Engineer: The target is a Nudix hydrolase domain-containing protein from Agaricineae: MSTSPLSGLSIDDSAQRFNGPLQDLQDRYPGKRLVVGVAIIRNALAEEGSPKKKLLILQRAETEDVYPLMYEIPGGGCEPEDSSLIATVIRETAEETGLKVHRITGIFPGFEYETSKSKAIQFNFMAEVETGTDVQLNPCEHCAFAWIDVSDDLSGYPMTANMLQVVKDALAAITESSP

The starting design, our first parent, is a 66-residue minibinder: MSASEEARAKFRELIAKGLDYKVMRFPSGTLVVKIYDPEDNRVYVFQFYPDGTVKMDYRRHRRRRE

Where do they meet?

Analyst: The binder's strands lie against the target's loops around T63 and C140, and its arginine-rich tail reaches into an acidic site that includes the target's E72, E92, E95, E96 and E141. All structures and binding outcomes here are computed predictions, not measurements.

Engineer: What does R65->M do in the binder's tail?

Analyst: That mutant scores far below the parent. The arginine pairs with the target's E72, hydrogen-bonds to its backbone at V36 and I73, and rests on its V35, G75 and G76. Methionine lacks both the charge and the side-chain donors, which may be why no reliable pose emerges.

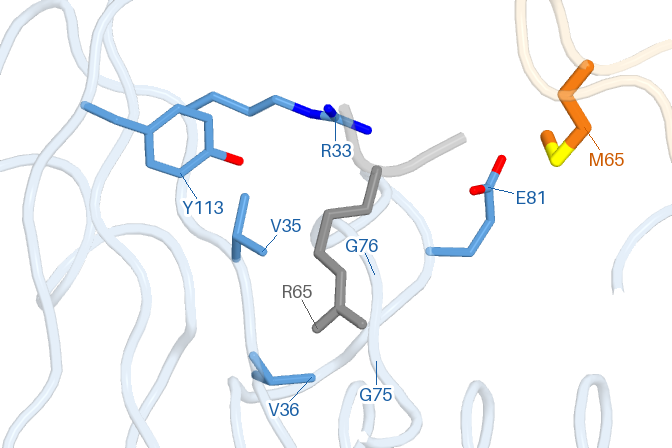
R65->M overlaid on the parent's pose near target V35, V36, G75 and G76, with the old side chain gray, the new one orange and target residues blue. In every panel, a dashed line is a polar contact in that particular model; some don't hold up in repeat predictions, and the text doesn't count them.

Engineer: And V32->E, on the second strand?

Analyst: Predicted binding is far weaker. Valine sits against the target's T63, whereas the mutant cannot be placed with confidence. A carboxylate probably suits this spot poorly, since the target's E62, E64 and D65 flank that threonine.

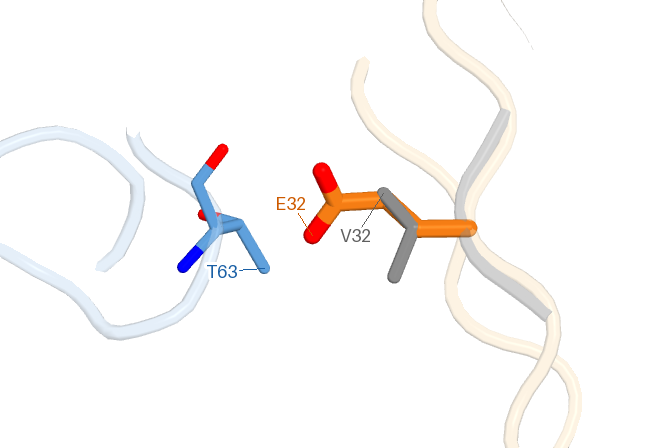
V32->E overlaid on the parent's pose beside target T63.

Engineer: How about R60->K, on the fourth strand?

Analyst: It ranks far lower. Arginine bridges to the target's E79 and E95, while lysine keeps only E95. Binder Q47 also loses touch with target T63, and binder R65 with target G76. The charge is unchanged, so arginine's reach or broad tip may matter.

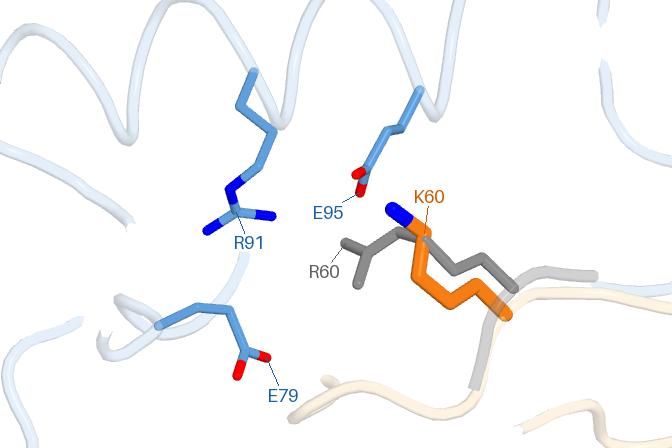
R60->K with target E79, R91 and E95.

Engineer: What about K34->E/R59->Y, on the second and fourth strands?

Analyst: The pair is predicted to bind far worse, with no dependable pose. In the parent, K34 hydrogen-bonds to the target's T63 backbone and pairs with its D65, while R59 lies against its C140 and E141. Both swaps remove positive charge near acids, so either could be responsible.

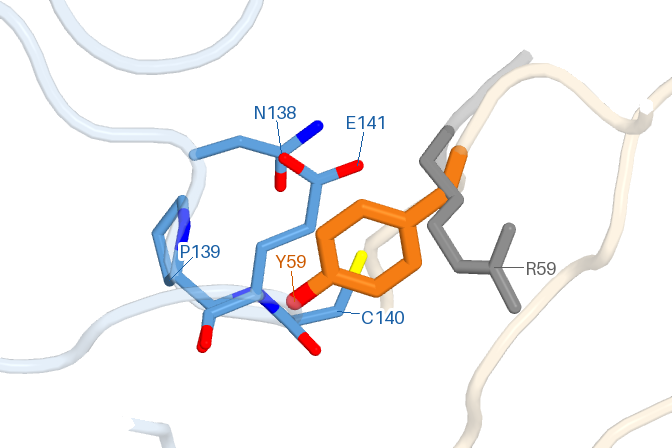
R59->Y overlaid on the parent's pose near target N138, P139, C140 and E141.

Engineer: How does R63->T/E66->K fare in the tail?

Analyst: It falls far below the parent. Binder R63 hydrogen-bonds to the target's R33 and S118, and binder E66 engages its T115 and K117. The mutant's placement is uncertain. Lysine could repel the target's K117, but the swaps' effects cannot be separated.

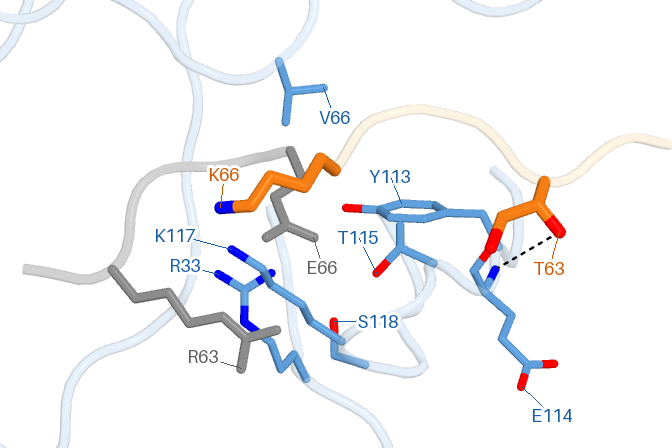
R63->T/E66->K with target R33, T115, K117 and S118.

Engineer: And Y58->S/R64->E, in the fourth strand and tail?

Analyst: Predicted binding weakens greatly, and no clear pose remains. Binder Y58 bonds to target N138 through the backbone, while R64 forms salt bridges with the target's E64, E96 and E141. Putting glutamate among those acids plausibly hurts, though serine may contribute.

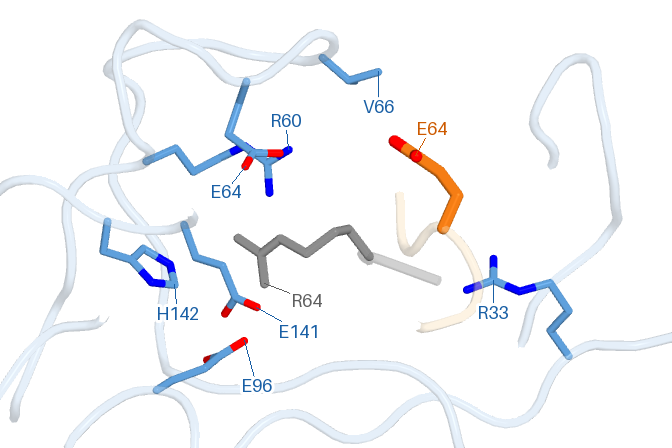
R64->E with target R60, E64, E96 and E141.

Engineer: What happens with Q47->L, on the third strand?

Analyst: It ranks lower. Either side chain touches the target's T63. Elsewhere, binder R63 trades its backbone bond to target R33 for bonds to G77 and E79, binder R60 loses its bridge to target E79, and binder R65 its bond to target R60. These shifts offer no clear cause.

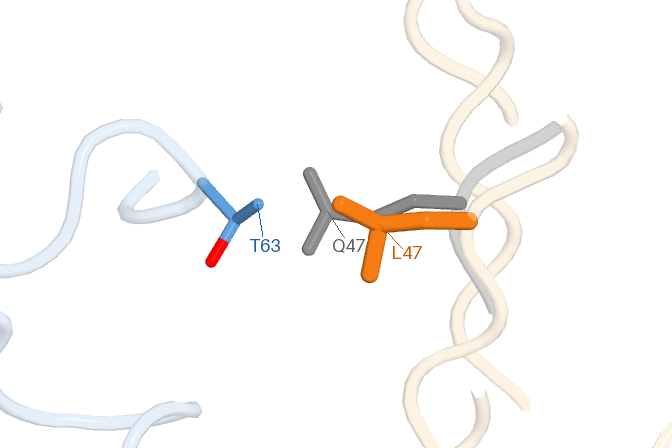
Q47->L beside target T63.

Engineer: What of R64->A/E66->D, both in the tail?

Analyst: This mutant scores far below the parent and has no trustworthy pose. Alanine cannot make the arginine's salt bridges, and the shorter aspartate may fail to reach the target's T115 and K117. Either loss might account for the drop.

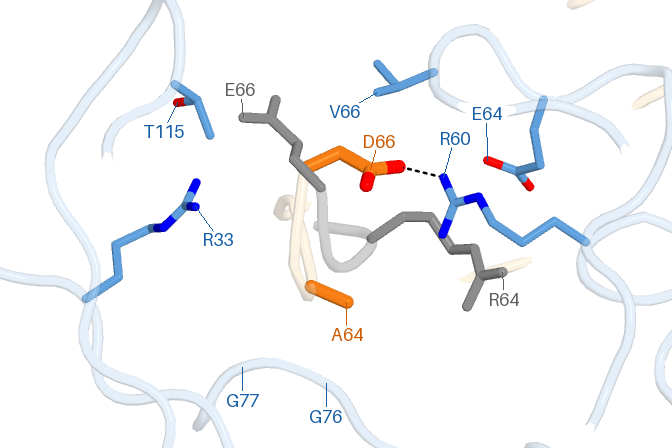
R64->A/E66->D with target R33, R60, E64 and T115.

Engineer: And their neighbours, R63->K/R65->E?

Analyst: The mutant is predicted to bind worse. The pose shifts, and binder K63 pairs with the target's E64 and E141. Binder E65 gives up the arginine's contacts around target E72 and pairs with target R60, close to the like charge of target E64. The new bridges may partly offset what is lost.

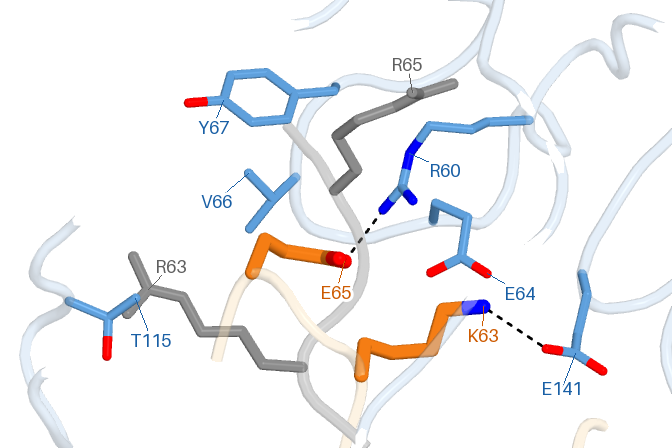
R63->K/R65->E with the old binder overlaid on the new pose, near target R60, E64, V66 and E141.

Engineer: How does K34->W/R63->N do?

Analyst: It ranks far lower, without a settled pose. Tryptophan cannot replace lysine's salt bridge to the target's D65, and asparagine has less reach than the arginine lying along the target's R33. Lost positive charge or added bulk could be involved.

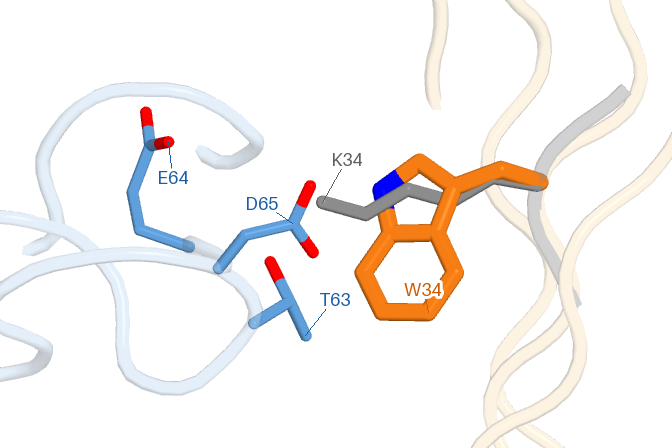
K34->W overlaid on the parent's pose near target T63, E64 and D65.

Engineer: And K34->R/R63->F, at the same positions?

Analyst: Predicted binding is again far weaker, and the placement unreliable. Keeping a positive charge near the target's D65 is not enough in this pair. Phenylalanine has no side-chain donor for the target's S118, but either swap could be costly.

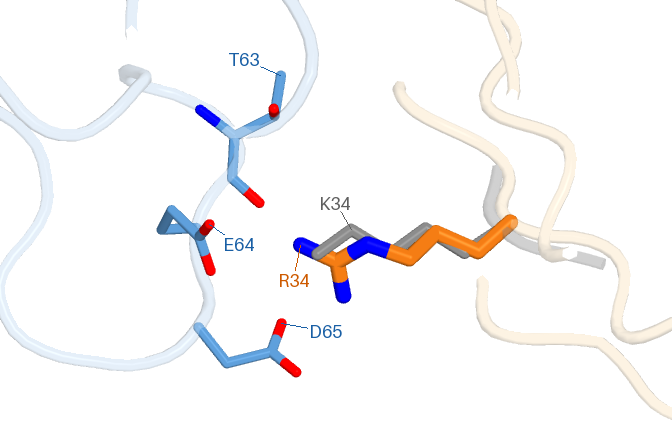
K34->R overlaid on the parent's pose near target T63, E64 and D65.

Engineer: What about V45->L/R60->K, on the third and fourth strands?

Analyst: That scores far below the parent, with no convincing pose. Valine fits against the target's T63 and C140, where leucine might crowd. However, R60->K is already very damaging alone, so leucine's own effect is unknown.

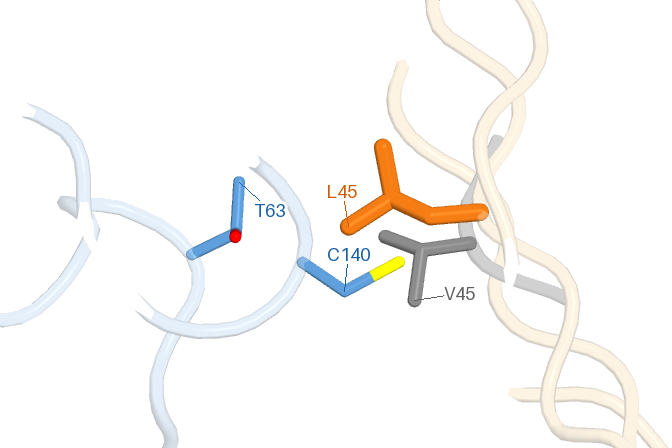
V45->L with target T63 and C140.

Engineer: How does K34->R/Y58->F compare?

Analyst: It is predicted to bind far worse, so the starting design is still the parent. The backbone bonds with the target's T63 and N138 survive, but position 34 loses its bridge to target D65. Binder R60 also loses target E79, R63 moves from target R33 toward G77 and E79, and R59 gains a bridge to target E141. Both mutants carrying K34->R do badly, which hints at a preference for lysine without isolating it.

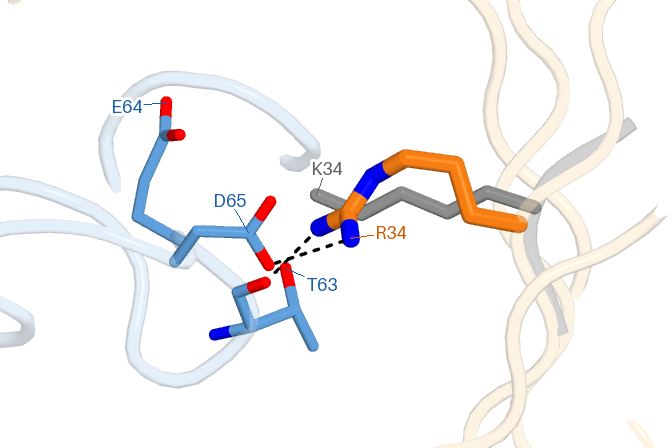
K34->R with target T63, E64 and D65.

Engineer: What does F26->L do, on the first strand?

Analyst: It ranks higher and becomes the parent. Phenylalanine touches the target's E62 and T63, leucine only E62. Binder K22 and R60 lose their bridges to target D65 and E79 respectively, and binder R63 shifts to target G77 and E79. That shift also appears in weaker mutants, so the contacts don't explain the gain. A smaller side chain may simply fit more easily.

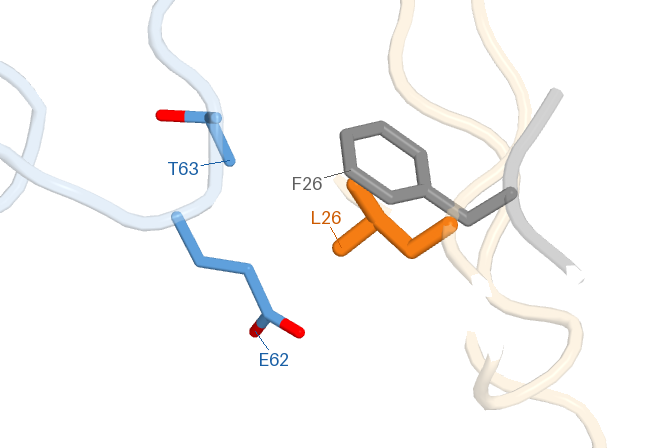
F26->L with target E62 and T63.

Engineer: And L26->A, from that parent?

Analyst: It scores about level, so leucine stays. Alanine still touches the target's E62, while binder P27 gains contact with E62 too, and binder M24 with target E64 and D65. Those neighbours may compensate for the missing bulk.

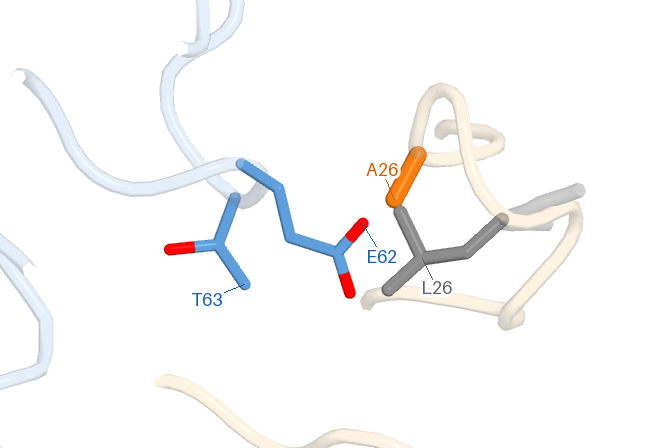
L26->A with target E62 and T63.

Engineer: What about D57->N, on the fourth strand?

Analyst: Predicted binding is essentially unchanged, and the parent keeps aspartate. Both residues rest against the target's P139 and C140, suggesting that the charge matters little here.

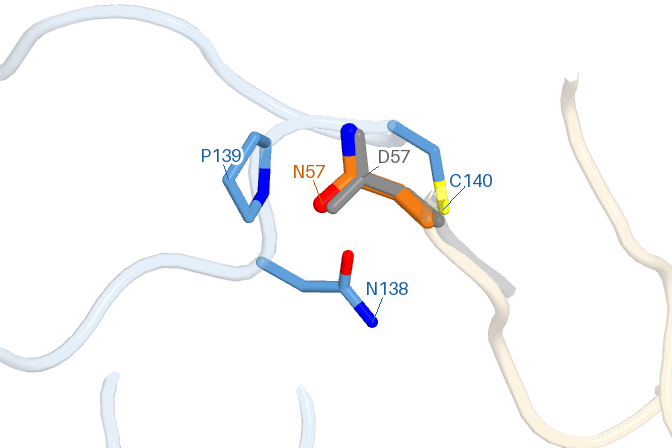
D57->N with target N138, P139 and C140.

Engineer: How does Y58->H/E66->Y fare?

Analyst: It is predicted to bind far better, and both swaps carry forward. Histidine retains the backbone bond to the target's N138. In the outgoing parent, the terminal E66 only grazes the target, whereas tyrosine settles against its R60, V66, Y67 and Y113. Binder R65 also gains contact with the target's Y113 and M163 and a hydrogen bond to its Q122, while binder D57 leaves target C140. An aromatic ring on this partly aromatic patch is a plausible cause, but neither swap appears alone.

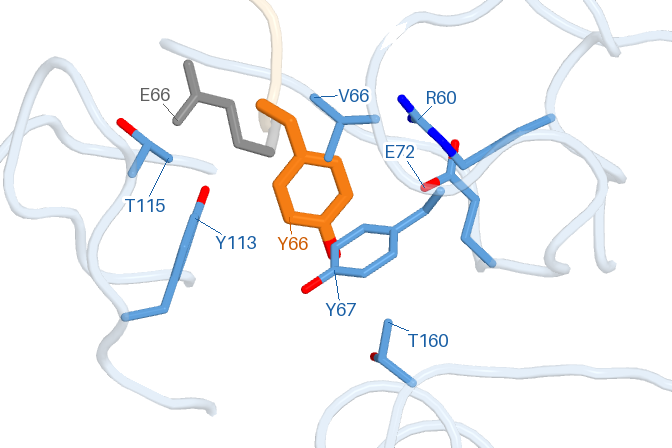
E66->Y with target R60, V66, Y67 and Y113.

Engineer: And K34->L/R64->Q?

Analyst: It ranks far lower, so the parent stands. Leucine loses the bond to the target's T63 backbone and finds no lasting contact. Glutamine keeps the backbone bond to target R33 but loses the bridge to its E64 and the contact with E141. Binder R65 stops resting on target Y113, although K22 regains target D65 and D57 regains target C140. Removing positive charge from this acidic interface again looks costly.

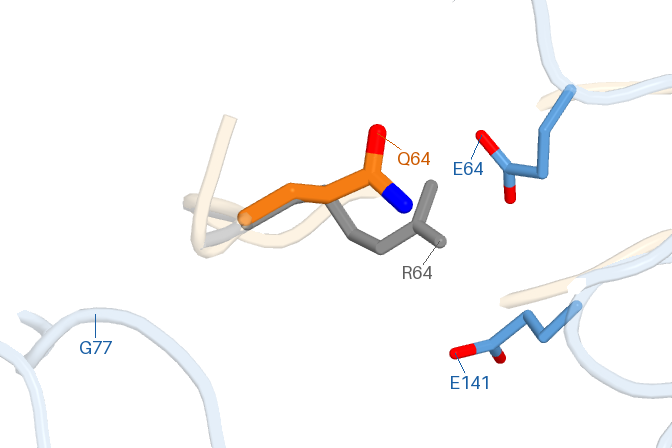
R64->Q with target E64, G77 and E141.

Engineer: Which design ranks highest overall?

Analyst: The one carrying F26->L/Y58->H/E66->Y, whose predicted binding is far stronger than the starting design's: MSASEEARAKFRELIAKGLDYKVMRLPSGTLVVKIYDPEDNRVYVFQFYPDGTVKMDHRRHRRRRY

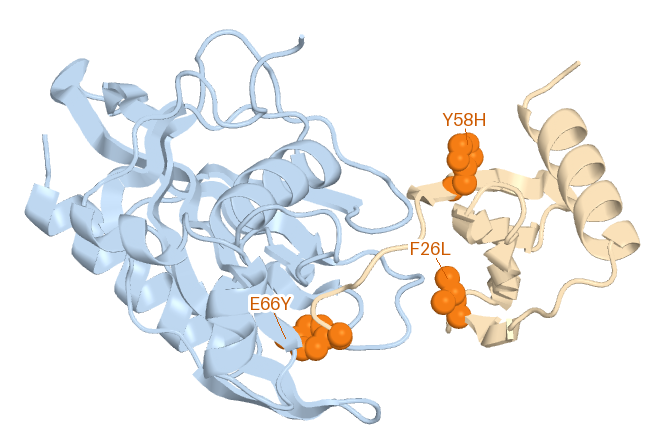
The final complex, with the target pale blue, the binder pale orange and the side chains from F26->L/Y58->H/E66->Y as orange spheres.

Engineer: So what does this target want from a binder?

Analyst: The predictions favor arginines reaching into the acidic site. Binder R60 pairs with target E95, R64 with target E64, and R65 with target E72 while also bonding to the nearby backbone. Single swaps support arginine at 60 and 65, whereas the evidence at 63 and 64 comes from pairs. Binder R62 bridges to the target's E92, E95, E96 and E141, but is never varied. The favored tail ends in tyrosine against the target's V66, Y67 and Y113, accompanied by histidine at binder position 58.

On the strands, the predictions favor keeping V32, K34, V45 and Q47 around the target's T63, with leucine or alanine rather than phenylalanine at 26. Position 57 accepts aspartate or asparagine. They argue against adding acids beside the target's T63 loop, stripping positive charge from the tail, and assuming that lysine and arginine are interchangeable.